The target was an archaeal DUF371 domain-containing protein, or possibly one domain of it.

Target sequence: MAVDIVTARGHPNIKATHKSTLEITTEGHLTPKGDCIIAVNADKALADLHPALKEYIRRGYPLAIAIMVKDDPNSIDVFFAKGHRSLQLSDKKSIVVRKSNYINARTLAIKATKAAKDIDRELVEKMKDPSTVVKIIIASAPTRLETIQILFEHLQKQSL

Starting minibinder sequence: MPDRITPETVEQILRSLRRNGPNPWADDADAPAGRPMTPAERREFFRAVQRLFRRALREQARQ

Predicted complex (target, then binder):
């Protein structure tokens, strides 16, 4: 199954204003300068993602990514990105999604349809509360429709 | 039936997907990587997604 789920939390300094990147971090500290970050205290970084998911991403397959507040499934944002053969998927602290083609050890996916600035502002406001729990569902498959199918199946398991 | 997705949730997902805009992201092996979807391709993609969600809601309701 080419899917994984990252659980993370809000932080008062989350602004999510960066126009070209979006980041989820396992670290708990965040200053206002971290304007690409949408969630902190994540339970997984890139290195921890399921091997089957990493294999699909390295084949260059599309990804669908959902950000959903755990106890409020109508607080959800969904977007697409693309894998690439050169993605190392090895960083131990962060997961970064990029609108550009830029690849480093922190890059999960490129050519994303959303960055931090594009995430629903009502969802971002909820992420400013450190007690907010968010689920980030990452699905990859050979086609966009298949990524949506996998994503939806796992959203049903995460909504409470 | 724990973890039920409602029609309201599906509507929010569709609204979110529509706000993805035309992106150069290619969605299958047949398409050139990186080109934006045409308006017709975008409409057909969303029709396919809506059919998928309607099917999934029907299946959930039978359980």
């Amino acid at each position: 199954m080419a899917v994984d789920i990252v659980t993370a939390r809000g932080h008062p300094n989350i602004k999510a204003t960066h126009k070209s990147t979006l980041e989820i971090t396992t670290e708990g500290h965040l200053t206002p300068k971290g304007d690409c970050i949408i969630a902190v205290n994540a339970d997984k970084a890139l290195a921890d993602l399921h091997p089957a998911l990493k294999e699909y991403i390295r084949r260059g397959y599309p990804l669908a990514i959902a950000i959903m507040v755990k106890d409020d499934p109508n607080s959800i944002d969904v977007f697409f990105a693309k894998g690439h053969r050169s993605l190392q998927l090895s960083d131990k602290k962060s997961i970064v999604v990029r609108k550009s083609n830029y690849i480093n050890a922190r890059t999960l996916a490129i050519k994303a349809t959303k960055a931090a600035k594009d995430i629903d502002r009502e969802l971002v406001e909820k992420m400013k509360d450190p007690s907010t729990v968010v689920k980030i569902i990452i699905a990859s498959a050979p086609t966009r429709l298949e990524t949506i199918q996998i994503l939806f199946e796992h959203l049903q398991k995460q909504s409470l | 039936m724990p973890d039920r997705i409602t029609p309201e949730t599906v509507e929010q997902i569709l609204r979110s997907l529509r706000r993805n805009g035309p992106n150069p992201w290619a969605d299958d092996a047949d398409a050139p990587a990186g080109r934006p979807m045409t308006p017709a391709e975008r409409r057909e993609f969303f029709r396919a997604v809506q059919r998928l969600f309607r099917r999934a809601l029907r299946e959930q309701a039978r359980q």

All structures and binding changes described here were computed, not measured.

## Trial 1: G34→D and F45→Q

With G34→D and F45→Q introduced, the predicted verdict was a large impairment of binding. The binder's F45, in helix 2, had packed against the target's F80, R144 and L145, while G34 lay in a loop without stable contacts. The variant could not be placed reliably. Replacing an aromatic ring with a polar amide probably weakened the packing, although losing the flexible glycine may also have mattered.

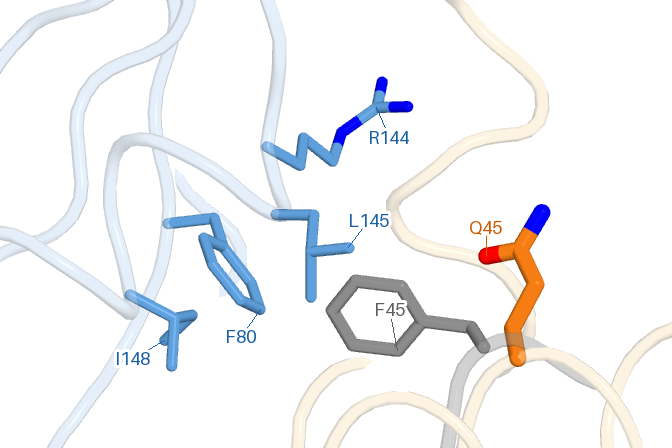
Binder mutation F45→Q near target F80, R144, L145 and I148, with the old side chain gray, the new one orange and target residues blue. These views use one predicted model apiece and draw its polar contacts as dashes; the description keeps to bonds found in a majority of the models.

## Trial 2: M37→I and F45→Q

In silico, the affinity of the M37→I, F45→Q variant declined relative to the parent sequence. The binder's loop residue M37 had rested against target R144, but neither I37 nor Q45 held a lasting contact. Binder W25 also left target P62, A81 and K82. This second setback with Q45 suggested that glutamine was a poor substitute for the ring.

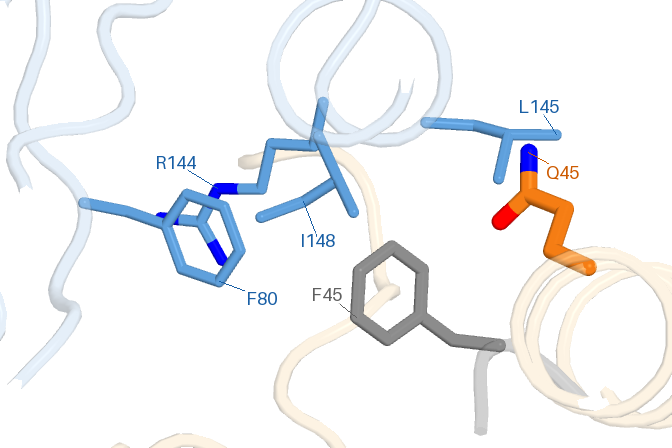
F45→Q beside target F80, R144, L145 and I148.

## Trial 3: D3→N and D27→E

For D3→N with D27→E, the short answer was likely no change in binding. Near the binder's N-terminus, a backbone hydrogen bond from D3 to target S159 gave way to N3 packing against target D71 and P73. The longer E27 formed a salt bridge with target K111, where D27 had no regular partner. These loop contacts brought no net predicted benefit, and the parent sequence was kept.

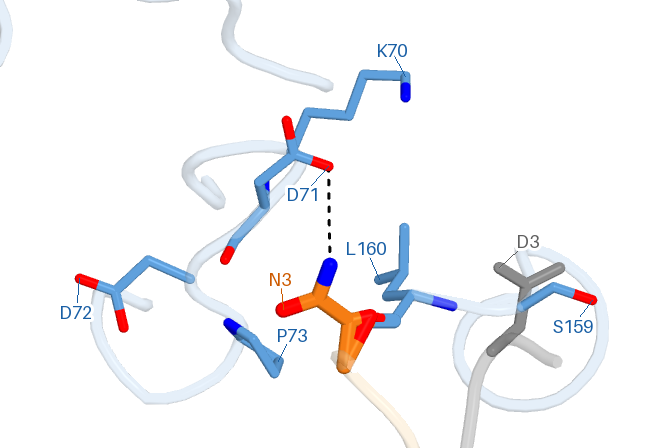
D3→N near target D71, P73 and S159, with the old binder superimposed on the new pose.

## Trial 4: E8→N and L17→Y

Introducing E8→N and L17→Y gave a steep decline in predicted binding, with no dependable model of the complex. In the binder's helix 1, E8 had hydrogen-bonded to target N74, and L17 had sat against target V78, F80 and I148. Tyrosine may have been too bulky and polar for that hydrophobic patch, and the shorter asparagine may not have reached N74.

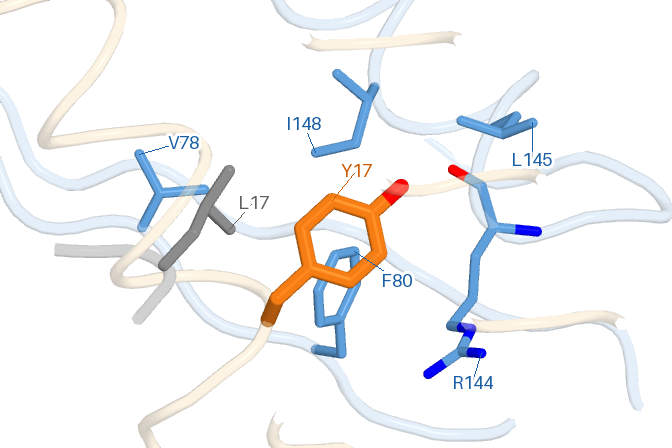
L17→Y among target V78, F80 and I148, with the variant overlaid on the parent's pose.

## Trial 5: L17→K and L52→I

The L17→K, L52→I variant was assessed as probably a much worse binder, and its placement was uncertain. Lysine would bring a charge to the nonpolar target surface that L17 had covered, a plausible cause. However, binder L52 had packed against target Q149, and the β-branched isoleucine could also have disturbed helix 2.

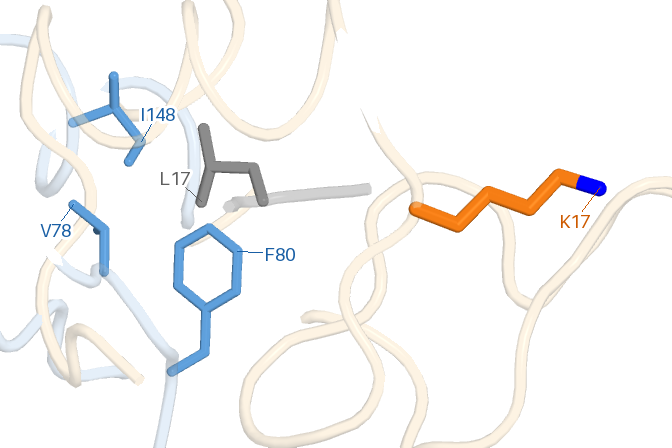
L17→K against target V78, F80 and I148, with the variant overlaid on the parent's pose.

## Trial 6: F45→L and L52→A

When F45→L and L52→A were introduced, the computed verdict was severe impairment. No convincing bound arrangement emerged. Both mutations removed bulk from the binder's helix 2, where F45 had met target F80, R144 and L145 and L52 had met target Q149. Remaining hydrophobic was apparently not enough, suggesting that side-chain size mattered at one or both positions.

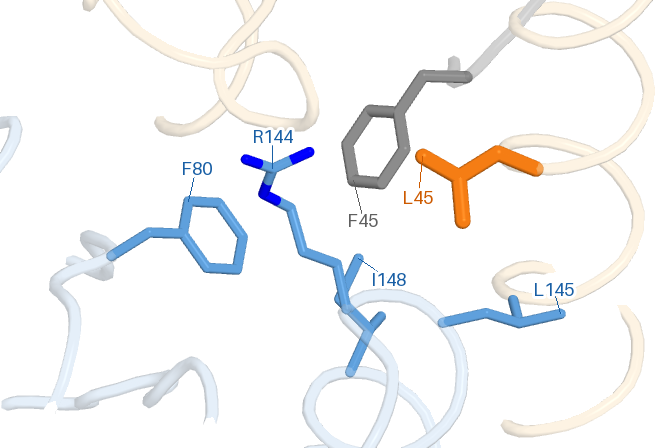
F45→L facing target F80, R144, L145 and I148.

## Trial 7: D27→E and A48→T

Modelled affinity for the D27→E, A48→T variant fell below that of the parent sequence. Binder T48 packed against target L145 as alanine had, while E27 did not repeat its earlier salt bridge. Binder W25 again lost target P62, A81 and K82. Threonine is less favorable in helices than alanine, but the contacts at the mutated positions did not explain the decline.

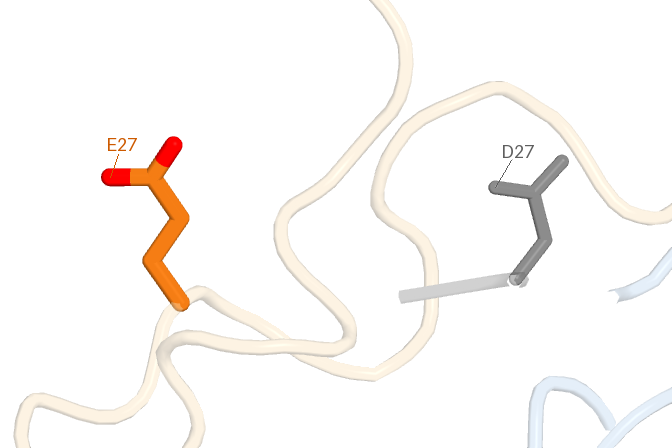
D27→E, with the old binder superimposed on the new pose and no target residue near enough to draw.

## Trial 8: I5→V and A48→E

In short, I5→V with A48→E likely made binding much worse. The binder's I5 had lain against F152, L155, Q156 and S159 on a target helix, and A48 against target L145. Valine removed a methyl group and glutamate added length and charge, but without a trustworthy model of the complex, the cause remained unclear.

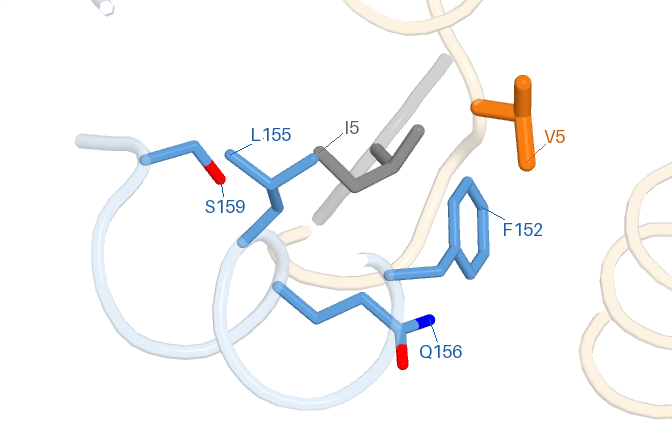
I5→V beside target F152, L155, Q156 and S159, with the variant overlaid on the parent's pose.

## Trial 9: N23→L and F53→L

Introducing N23→L and F53→L produced an improvement in predicted binding. The binder's loop residue N23 had lacked a stable partner, whereas L23 packed against target F80 and T113, plausibly extending the hydrophobic interface. In helix 2, L53 preserved the contacts of F53 with target I148 and F152, and L52 gained one with target L145. Binder W25 lost target P62, A81 and K82, so those contacts appeared dispensable. Neither mutation could be credited alone, and both were carried into the new parent sequence.

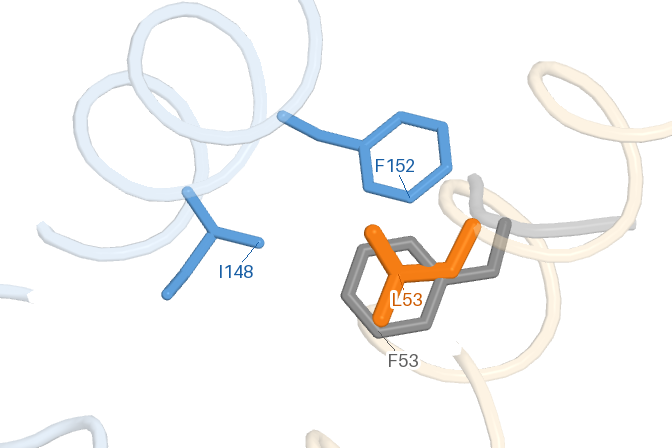
F53→L against target I148 and F152.

## Trial 10: M1→H and L17→A

M1→H with L17→A was rated as probably a far weaker binder, with no reliable position on the target. Binder M1 had only grazed target D71, making the shortening of L17 the likelier cause. Alanine would leave target V78, F80 and I148 poorly covered. Larger, charged and smaller replacements for L17 had now all accompanied large predicted losses, though each came with a second mutation.

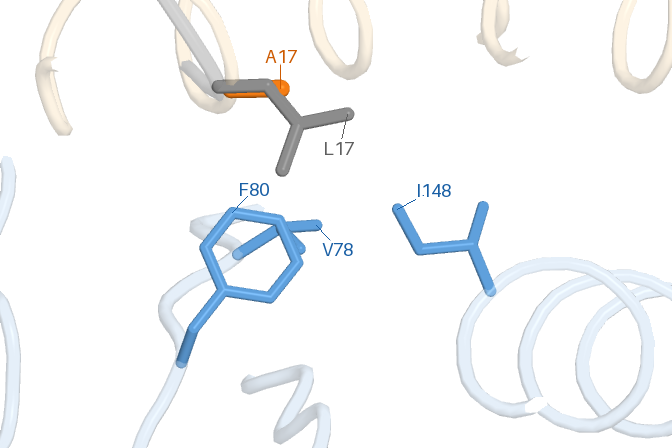
L17→A near target V78, F80 and I148.

## Trial 11: I5→E and A48→S

With I5→E and A48→S in place, the predicted verdict was a major impairment, and the binding geometry was unresolved. Binder I5 had packed against target F152, L155 and Q156, a largely nonpolar surface probably ill suited to a carboxylate. Serine also added polarity opposite target L145, and its share in the result was unknown.

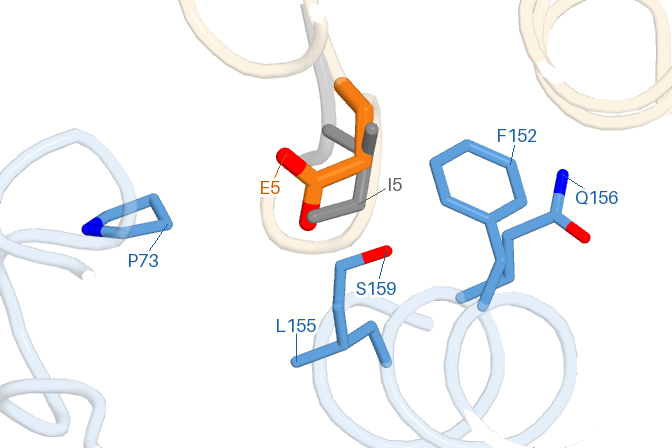
I5→E near target P73, F152, L155, Q156 and S159, with the variant overlaid on the parent's pose.

## Trial 12: D27→N and M37→L

In silico, the D27→N, M37→L variant's affinity dropped far below that of the parent sequence. Both binder loop positions were marginal: residue 27 shifted from brushing target K82 to brushing target R144, and residue 37 stayed at the edge of R144. Binder A26 gained a backbone hydrogen bond to R144, but E8 lost its bond to target N74 and L53 its packing on target I148. The local contacts did not explain so large a drop.

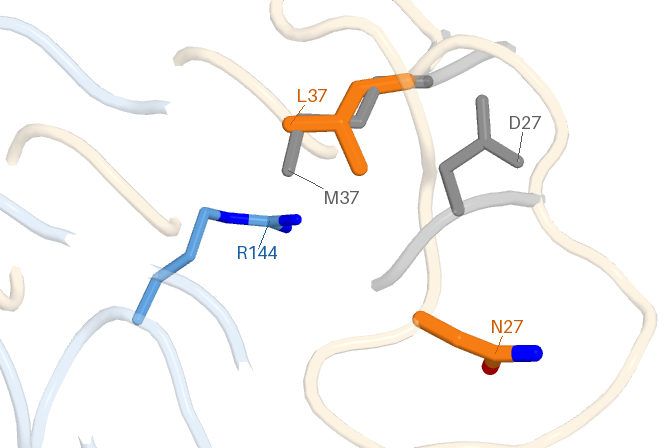
D27→N and M37→L around target R144, with the old binder superimposed on the new pose.

## Trial 13: D27→T and V49→E

The brief result for D27→T with V49→E was likely much poorer binding. The model found no credible complex. Binder V49, in helix 2, had packed against target I148, while D27 had scarcely reached target K82. Burying a charge against isoleucine seemed the more probable cause, although the loop mutation could not be excluded.

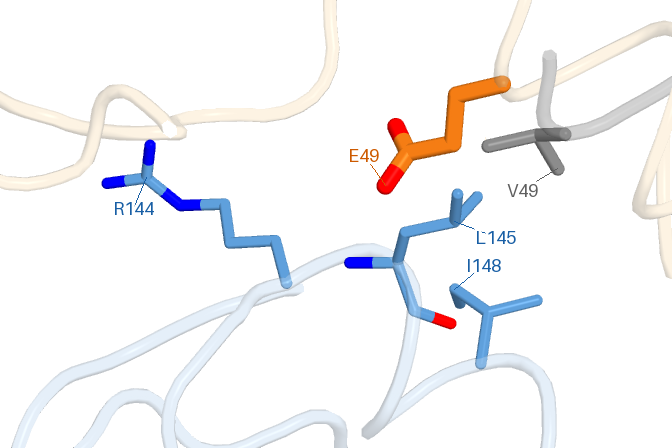
V49→E near target R144, L145 and I148, with the variant overlaid on the parent's pose.

## Trial 14: E8→L and L57→I

Introducing E8→L and L57→I brought a sharp decline in computed binding and left the binder's placement in doubt. Leucine could not reproduce the side-chain hydrogen bond from binder E8 to target N74, whereas binder L57 had made only glancing contact with target F152. Together with trial 4, this suggested that E8 was useful, though it was never mutated alone.

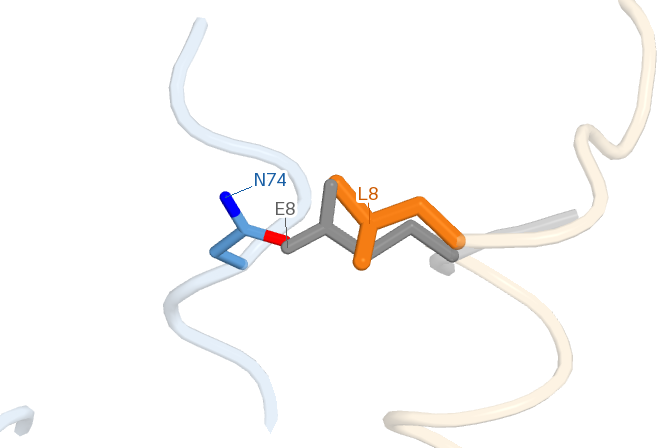
E8→L beside target N74.

## Trial 15: W25→A and A48→E

The W25→A, A48→E variant was assessed as probably a better binder. Binder W25 no longer had a consistent target contact, and A25 made none either. E48 kept the packing on target L145, presumably through its aliphatic stem. At the binder's N-terminus, P2 gained contact with target L160, and D3 with target D71 and P73.

Removing an idle tryptophan may have let the loop settle differently, but the contacts did not single out either mutation. A48→E had also been part of the large predicted loss in trial 8, so the surrounding sequence evidently mattered. Both mutations joined the parent sequence.

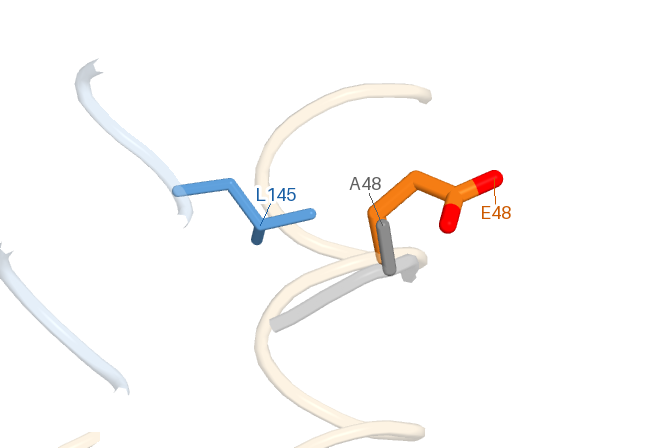
A48→E against target L145.

## Trial 16: I5→V and A26→E

When I5→V and A26→E were introduced, the predicted verdict was no change, and the parent sequence stood. Binder V5 retained target F152, L155 and Q156 but lost P73 and S159. Where A26 had just skimmed target R144, E26 packed against T143 and R144 and hydrogen-bonded to the R144 backbone, taking over contacts from binder D27. Binder L23 also reached R144. V5 and E48 were tolerated together here, unlike in trial 8.

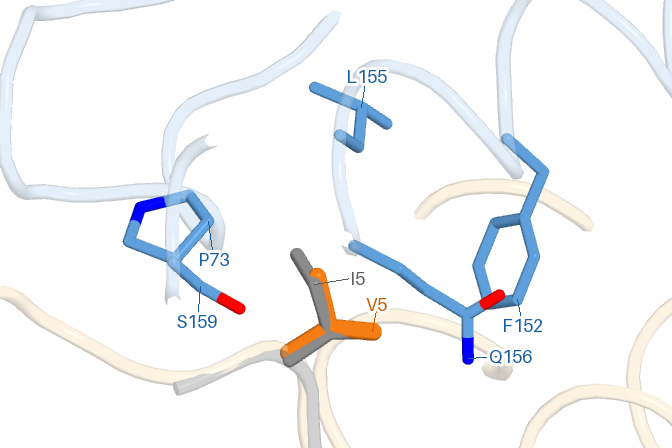
I5→V beside target P73, F152, L155, Q156 and S159.

## Trial 17: A26→P and F46→G

The computed affinity of the A26→P, F46→G variant was lower than that of the parent sequence. Binder A26 and F46 lost their faint contacts with target R144 and F80, respectively. Binder D27 exchanged target T143 and the R144 backbone for a salt bridge with K82, and target S159 traded packing with I5 for a backbone hydrogen bond from D3. Proline may have constrained the loop, while glycine may have destabilized helix 2.

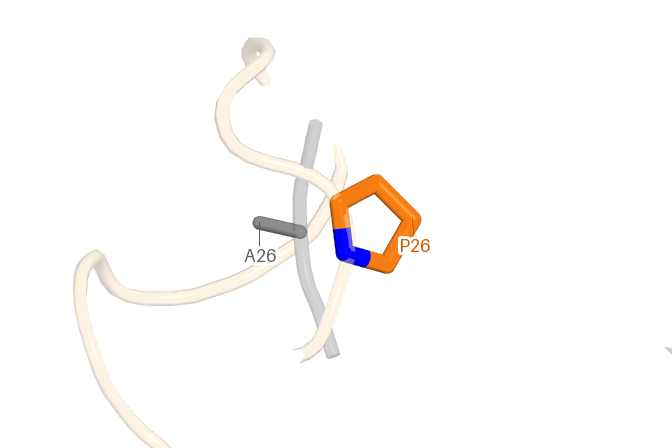
A26→P, with no target residue within drawing range.

## Trial 18: L23→E and F45→W

Put briefly, L23→E with F45→W likely weakened binding. Binder E23 formed a salt bridge with target R144, but the leucine's packing on F80 and T113 was lost. W45 kept target F80 and R144 and exchanged L145 for I148. The binder's long loop gained contacts with target K111, P62 and T143, while D3 left target D71 and P73 and N20 stopped packing on target K114. The new salt bridges apparently did not repay the altered packing.

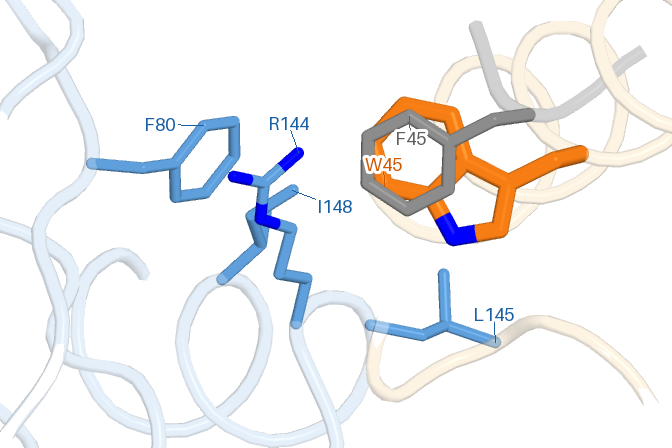
F45→W among target F80, R144, L145 and I148.

## Trial 19: P2→Y and A29→E

Introducing P2→Y and A29→E gave no shift in predicted binding, so neither was retained. Binder Y2 packed against target L160 as proline had. In the long loop, E29 replaced the alanine's packing on target G60 and Y61 with a salt bridge to R85, possibly an even exchange at the edge of the interface.

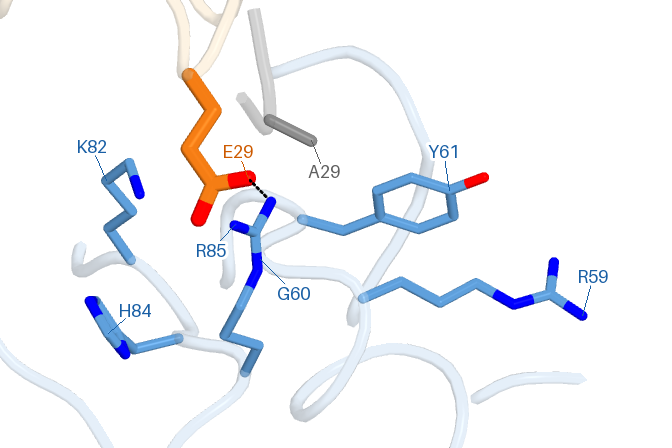
A29→E near target G60, Y61 and R85.

## Final design and target preferences

The best design came from trial 15 and carried N23→L, W25→A, A48→E and F53→L. Its interface was modelled with confidence, and its predicted binding was far better than that of the starting design.

Final sequence: MPDRITPETVEQILRSLRRNGPLPAADDADAPAGRPMTPAERREFFREVQRLLRRALREQARQ

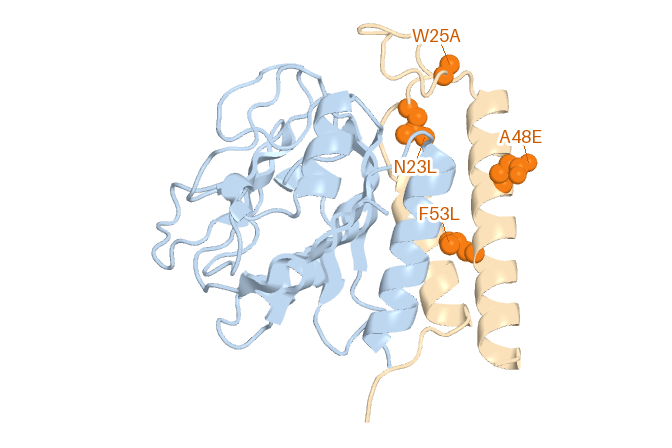
The final complex, with the target pale blue, the binder pale orange and side chains that differ from the start as orange spheres.

The predictions favored well-fitted hydrophobic side chains over target V78, F80, L145, I148 and F152. The binder supplied these through V10, I13 and L17 in helix 1, and F45, L52 and L53 in helix 2. Leucine at 17 and phenylalanine at 45 fared better than every alternative tried, although mutations were always paired. Loop residue L23 extended this surface to target T113, and position 5 suited isoleucine or, in the later background, valine against target F152 and L155.

Polar contacts bordered the core. Binder E8 and T9 hydrogen-bonded to target N74, S16 and N20 to the V78 backbone and nearby residues, and Q60 to Q156. In the loop, D27 and D30 paired with target R144 and R85. Of these binder residues, only E8 and D27 were varied.

The predictions disfavored variants that put charges at binder positions 5, 17, 23 or 49, shrank 17, 45 or 52, or placed glycine at 46 alongside proline at 26. Glutamate at 48 depended on context, and a large side chain at 25 was unnecessary. Variants with new peripheral salt bridges brought no predicted gain, so nonpolar packing appeared the more promising route.